Fitting a Minibinder to a PIN Family Toxin

How can a small helical protein cover a greasy patch while satisfying the charges around it? This site mixes phenylalanines and a valine with an aspartate and arginines, which are costly to bury without partners. The target was a putative PIN family toxin from a toxin-antitoxin system of Gordonibacter sp. 28C, possibly just one domain of it. All structures and binding changes here were computed, not measured in the lab.

Target sequence: MRMRWNGRAKRARRKSSKTLTTRWKPCVLRNGRGQSMHAVIDTNVVISGVISPRSTAAFIVGLVATGDIVVCYNESIIAEYRNVARYPKLARYRIDIDAFERFLEGLADNGEYVSPPFLRVDMPDEDDRRFYEISCDTGCPIITRNHKDFPNDAFLVDPSFFARTMHATSDGLARLEP

Starting binder sequence: MSFRERQREYAREIVRAALEAYEESGRDDGDPPLTREEVLANFRALFRALNGEFTEEDIWILEEIIEEFFRRRR

Here is the predicted structure of the unmutated complex.
Amino acid sequence: MRMRWNGRAKRARRKSSKTLTTRWKPCVLRNGRGQSMHAVIDTNVVISGVISPRSTAAFIVGLVATGDIVVCYNESIIAEYRNVARYPKLARYRIDIDAFERFLEGLADNGEYVSPPFLRVDMPDEDDRRFYEISCDTGCPIITRNHKDFPNDAFLVDPSFFARTMHATSDGLARLEP
Amino acid sequence: MSFRERQREYAREIVRAALEAYEESGRDDGDPPLTREEVLANFRALFRALNGEFTEEDIWILEEIIEEFFRRRR
Repeated sequence: MRMRWNGRAKRARRKSSKTLTTRWKPCVLRNGRGQSMHAVIDTNVVISGVISPRSTAAFIVGLVATGDIVVCYNESIIAEYRNVARYPKLARYRIDIDAFERFLEGLADNGEYVSPPFLRVDMPDEDDRRFYEISCDTGCPIITRNHKDFPNDAFLVDPSFFARTMHATSDGLARLEP
Repeated sequence: MSFRERQREYAREIVRAALEAYEESGRDDGDPPLTREEVLANFRALFRALNGEFTEEDIWILEEIIEEFFRRRR
């Protein structure tokens, strides 16, 4: 494993596969200046972030909006985000649908479109296959609280732990600046 | 100091800072704290996302820091 920081790392990786490794950048964990992190974000985290300001999920949604997280996405994922935001059971939160659509446009504009291959795995929850396949294809983590919804080998990051790590890393690296 | 030594030192410092911030804030209301194994799995996922691979030496360093963290928390 090698963390590489140089001026040309943003677009091409020498000796790298053109499909999987162009996103391997040292992010917020190096040198105090935030670099984008690639991730797949579970629908519940996105929706919670929109309905609960000042929550951990809202912090994560904010990182997406600023481009500090590059979301790996496709049509299936965007469609699920749209669908869940409109569930009748969530009507009491009065989600501003126009603002949510603008958020999704920004997520896609700054994000990385991924069309992963189908994986022949038994999914504990078939609705989560779309996140798992992107994560396997890209190597990025899935930000989710629902660890039991995924196969045992999935790369999962708890949203609370992720938010604390990103917050601490940003502060810590600033104090360690060379 | 070599490039790899600097990378390991940054990782060590980041892990400690993240664990301290996590202990200070915890998880969201209603969720139990992460276990030692869950914390390790989370760091492996984050470092893989940033760098792609871990050596056995990297894993040993992470485990030592995490063990020290949980040892203090009786």

The 74-residue binder met the target through its first two helices and the loop between them. Each mutant carried one or more swaps in the baseline, the best binder so far.

The first swap, A17R, replaced a helix 1 alanine that grazed target A168. Per the model, it probably left affinity about the same, and it was not kept. No reliable bound structure emerged to show what the arginine did.

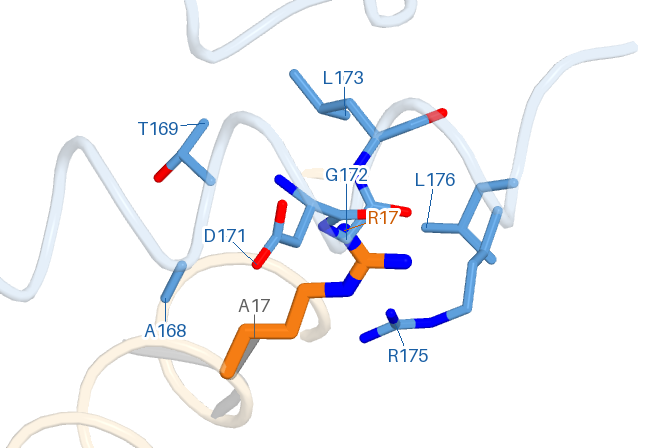
A17R overlaid on the baseline pose, with the old side chain gray, the new one orange and target residues, including A168 and T169, blue. Only one of the repeated predictions is pictured each time, with dashes for its possible hydrogen bonds; some don't hold up in repeat predictions, and the text doesn't count them.

L34K and T55Y changed two loop residues: L34 lay against target D158 and F161, while T55 had no lasting contact. One would expect this mutant to bind more weakly than the baseline. Its placement was uncertain, but a charge beside the phenylalanine may have contributed.

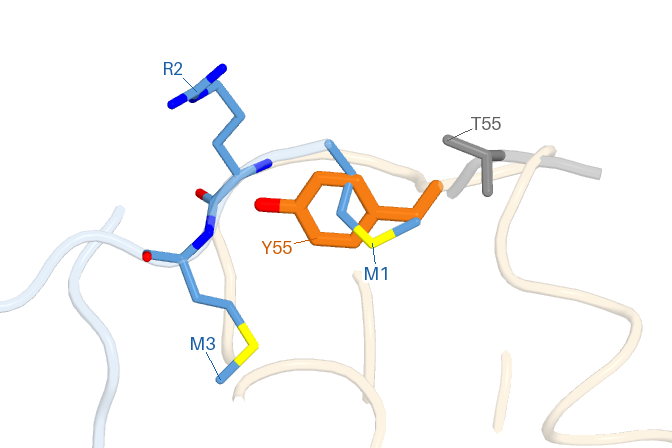
T55Y overlaid on the baseline pose, near target M1, R2 and M3.

A18M, A21S and S25T ran along helix 1, where A18 touched target T165, A21 brushed target R164 and A168, and S25 met target R164. Together they decreased predicted affinity. No dependable pose resulted, so crowding by methionine was only a guess.

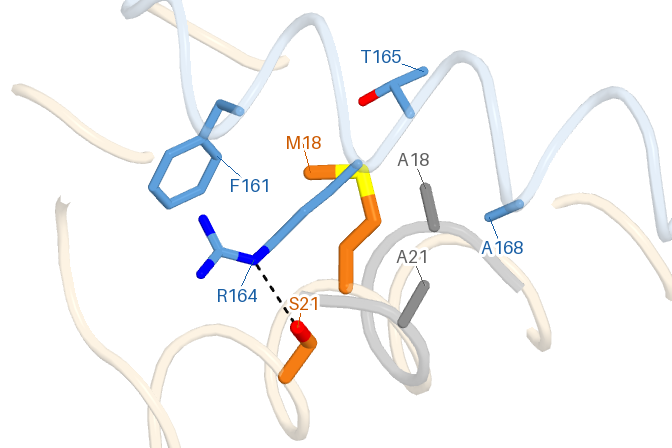
A18M and A21S beside target F161, R164, T165 and A168.

Among E13Y, D28Y and N51I, only D28Y replaced a steady contact, an aspartate hydrogen-bonded to target T56 and, through its backbone, target S160. Modelled binding deteriorated. The new contacts were unresolved, though losing that small polar anchor was a plausible cause.

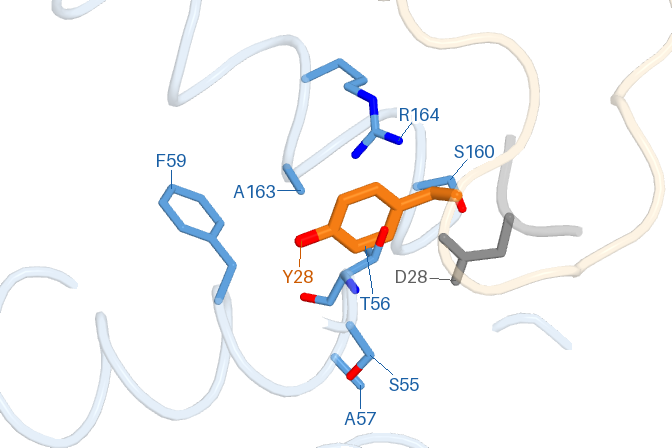
D28Y overlaid on the baseline pose, near target S55, T56 and S160.

A18Q and R27T replaced the alanine on target T165 and a loop arginine that touched target S160 and formed a salt bridge with target D158. The prediction was that this mutant bound less strongly than the baseline. It could not be placed reliably. Threonine cannot make that bridge, and both mutants enlarging binder A18 had fared poorly, so either swap could have been responsible.

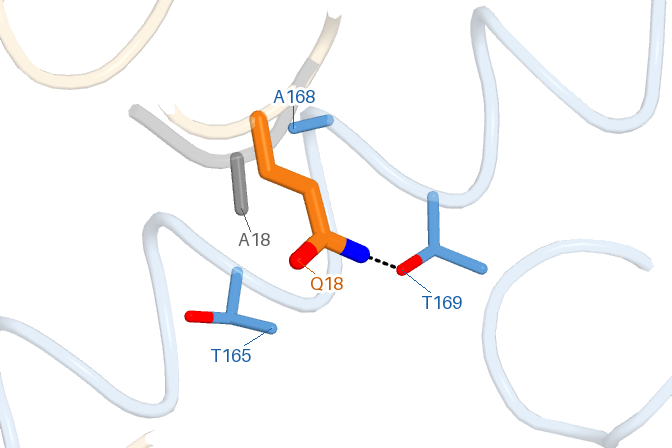
A18Q beside target T165, A168 and T169.

D29Y changed a loop aspartate with no regular partner on the target. The calculation suggested poorer binding. It gave no trustworthy pose, and the contacts did not explain the loss.

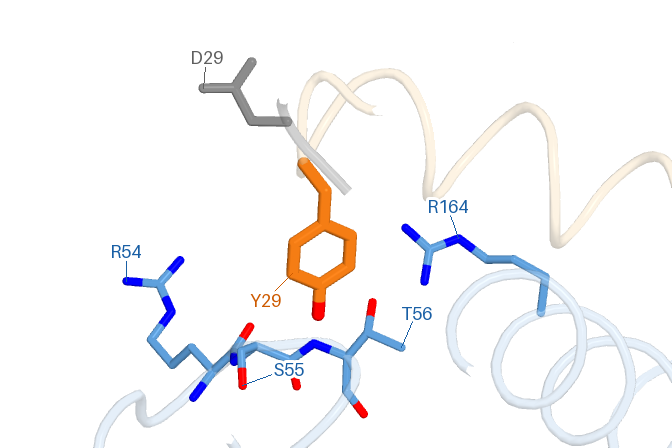
D29Y overlaid on the baseline pose, near target R54, S55 and T56.

D31E and F43Y enlarged a salt-bridge partner of target R145 and a helix 2 ring resting on target F161. Per the model, the pair probably lowered affinity. The geometry was uncertain, but either contact may have lacked room for a longer side chain.

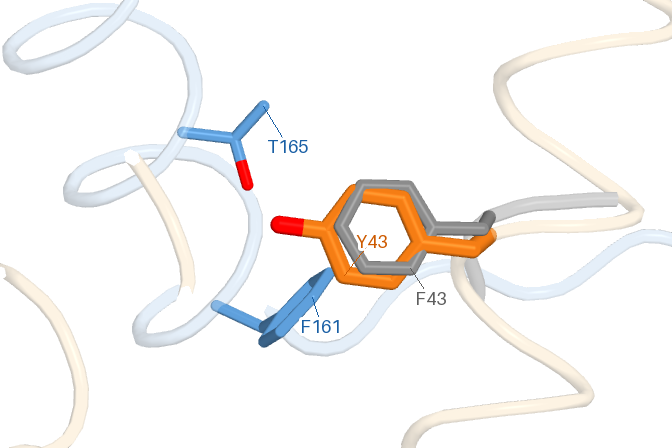
F43Y overlaid on the baseline pose, near target F161 and T165.

R48H replaced a helix 2 arginine lying on target F155. One would expect this mutant to bind about as tightly as the baseline. The histidine's contacts could not be established, and the starting design remained the baseline.

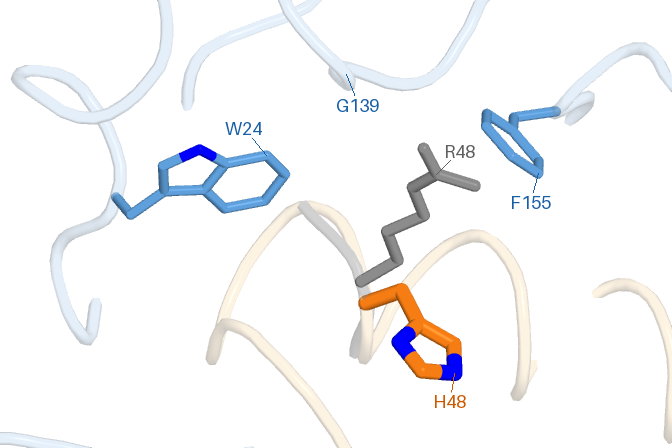
R48H overlaid on the baseline pose, near target W24, G139 and F155.

F43A removed the ring that rested on target F161. The swap increased predicted affinity and made a new baseline. Alanine had no steady target contact, but the binder shifted, and its R27 gained a hydrogen bond to the backbone of target R145. The ring may have obstructed a better seating, which would also fit the result with tyrosine.

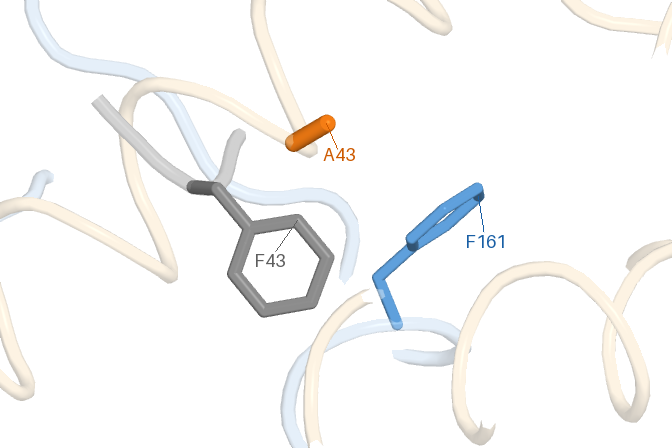
F43A beside target F161.

R6H changed a helix 1 arginine that now hydrogen-bonded to the backbone of target R175. Computed binding remained comparable, and the baseline stood. That bond disappeared, as did the salt bridge from binder E13 to target R175, suggesting that these outlying contacts mattered little.

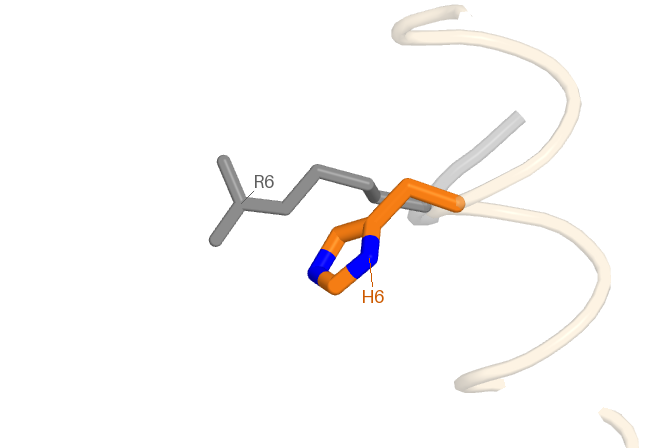
R6H with the old binder overlaid on the new pose and no target residue near enough to draw.

L46I and R48H altered helix 2, where L46 lay on target V157, F161 and T165, and R48 on target W24 and F155. In the model, this mutant seemed to bind far more strongly, and it became the baseline. Isoleucine kept the same partners, while histidine added target G139. As the pose moved, binder D28 settled against target T56, although binder R27 lost its hydrogen bond to target R145 and sat near its like charge. Branching closer to the backbone may have helped isoleucine fit the patch. R48H alone had been neutral, but on a different baseline, so the credit belonged to the pair.

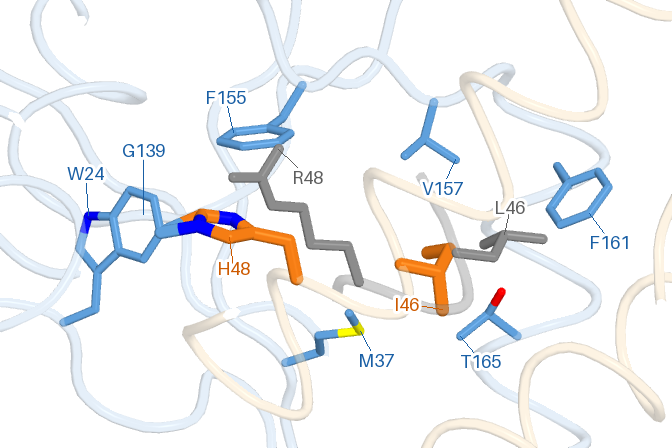
L46I and R48H among target W24, G139, F155, V157, F161 and T165.

A49H replaced a helix 2 alanine tucked against target C27 and P141, with a backbone hydrogen bond to the cysteine. The calculation suggested much poorer binding. Histidine instead met target L29, S36 and M37, and in the shifted pose binder D28 lost contacts with target T56. The ring probably could not fit where the methyl had.

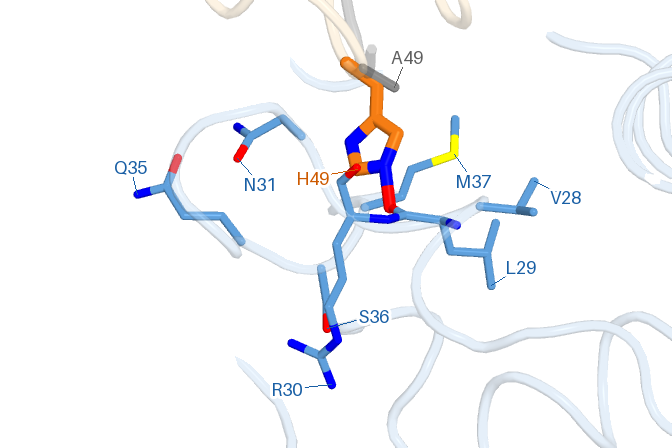
A49H near target L29, S36 and M37, with the old binder overlaid on the new pose.

R27W replaced the loop arginine that bridged to target D158, touched target S160 and lay near the positive target R145. Per the model, it probably lowered affinity sharply. Tryptophan leaned on target S160 and F161, but the bridge was gone, and binder D28 lost its bond to the backbone of target T56. As the threonine mutant had hinted, this charge pair seemed worth keeping despite the nearby repulsion.

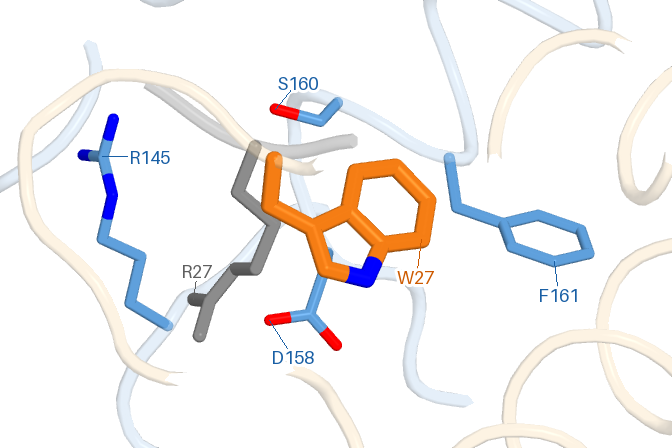
R27W beside target R145, D158, S160 and F161.

A21L enlarged a helix 1 alanine touching target R164. One would expect this mutant to bind more tightly, and it became the baseline. With a shift in pose, leucine also reached target H167 and A168. It likely buried surface that alanine, or the serine tried earlier, was too short to cover.

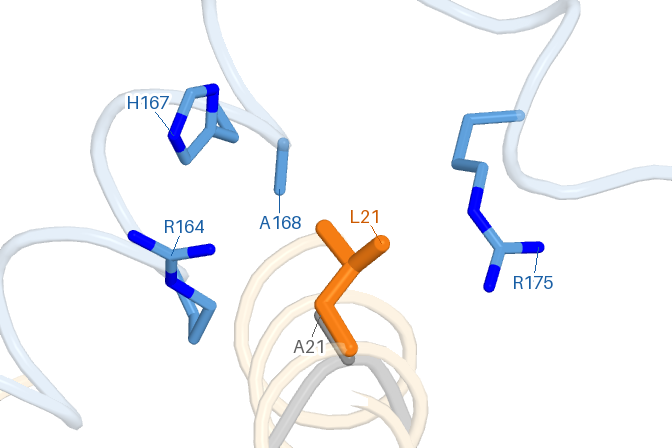
A21L beside target R164, H167 and A168.

A41V, N42S and F70Y came together. In helix 2, A41 skimmed target L156, while N42 touched target V157 and F161 and hydrogen-bonded to the backbone of target D158. F70, in helix 3, had no steady target contact. Predicted binding improved, and all three swaps were carried forward. Valine nestled against target H147 and L156, serine preserved the asparagine's contacts, and tyrosine stayed off the interface. The binder shifted, bringing its A45 onto target L156 but losing hydrogen bonds to target R164 and C27. Broader packing may have outweighed those losses, though no swap was tested alone.

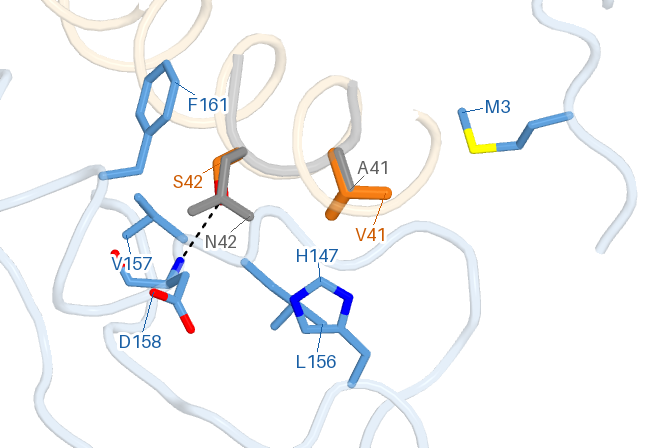
N42S and A41V near target H147, L156, V157, D158 and F161, with the old binder overlaid on the new pose.

G26P and D29Y changed the loop, where G26 grazed target S160 and D29 had no lasting contact. The calculation suggested poorer binding, so neither was kept. Proline brushed target R164 and tyrosine lay on target S55 and T56, but the pose moved and binder R27 lost its bridge to target D158. That loss may have outweighed the added contacts. D29Y alone had also hurt earlier, so proline's rigidity need not have been the cause.

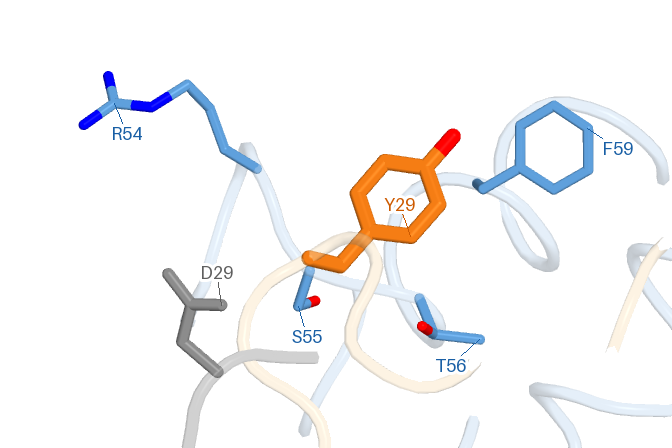
D29Y near target R54, S55, T56 and F59, with the old binder overlaid on the new pose.

The best design combined A21L, A41V, N42S, F43A, L46I, R48H and F70Y. It had a confidently modelled interface and was predicted to bind far better than the start.

Final binder sequence: MSFRERQREYAREIVRAALELYEESGRDDGDPPLTREEVLVSARAIFHALNGEFTEEDIWILEEIIEEFYRRRR

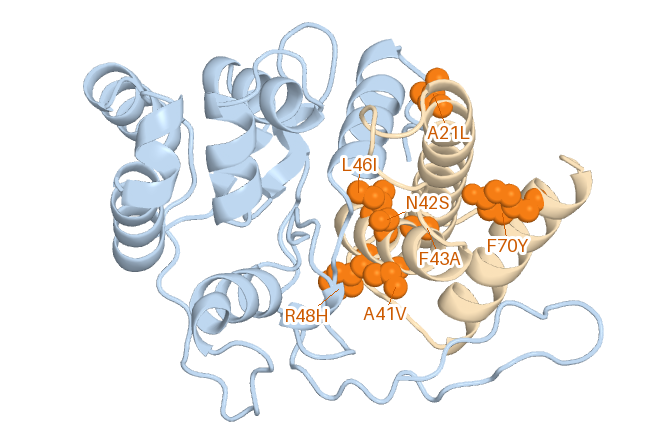
The final complex, with the target pale blue, the binder pale orange and side chains that differ from the start as orange spheres.

The predictions favored a binder that surrounded target F161 and its neighbors with compact, mostly nonpolar side chains. Binder I14, A18, L19, L21 and Y22 lined the target helix, while V41, A45 and I46 covered target F155 through V157. Polar partners completed the fit: binder S42 and H48 bonded to the backbone of target D158 and G139, and binder R27, D28 and D31 paired with target D158, T56 and R145, respectively. The model preferred leucine at binder position 21 but alanine at 43, 49 and, less certainly, 18. It disfavored aromatic swaps at binder positions 27 to 29, above all replacing the arginine that reached target D158.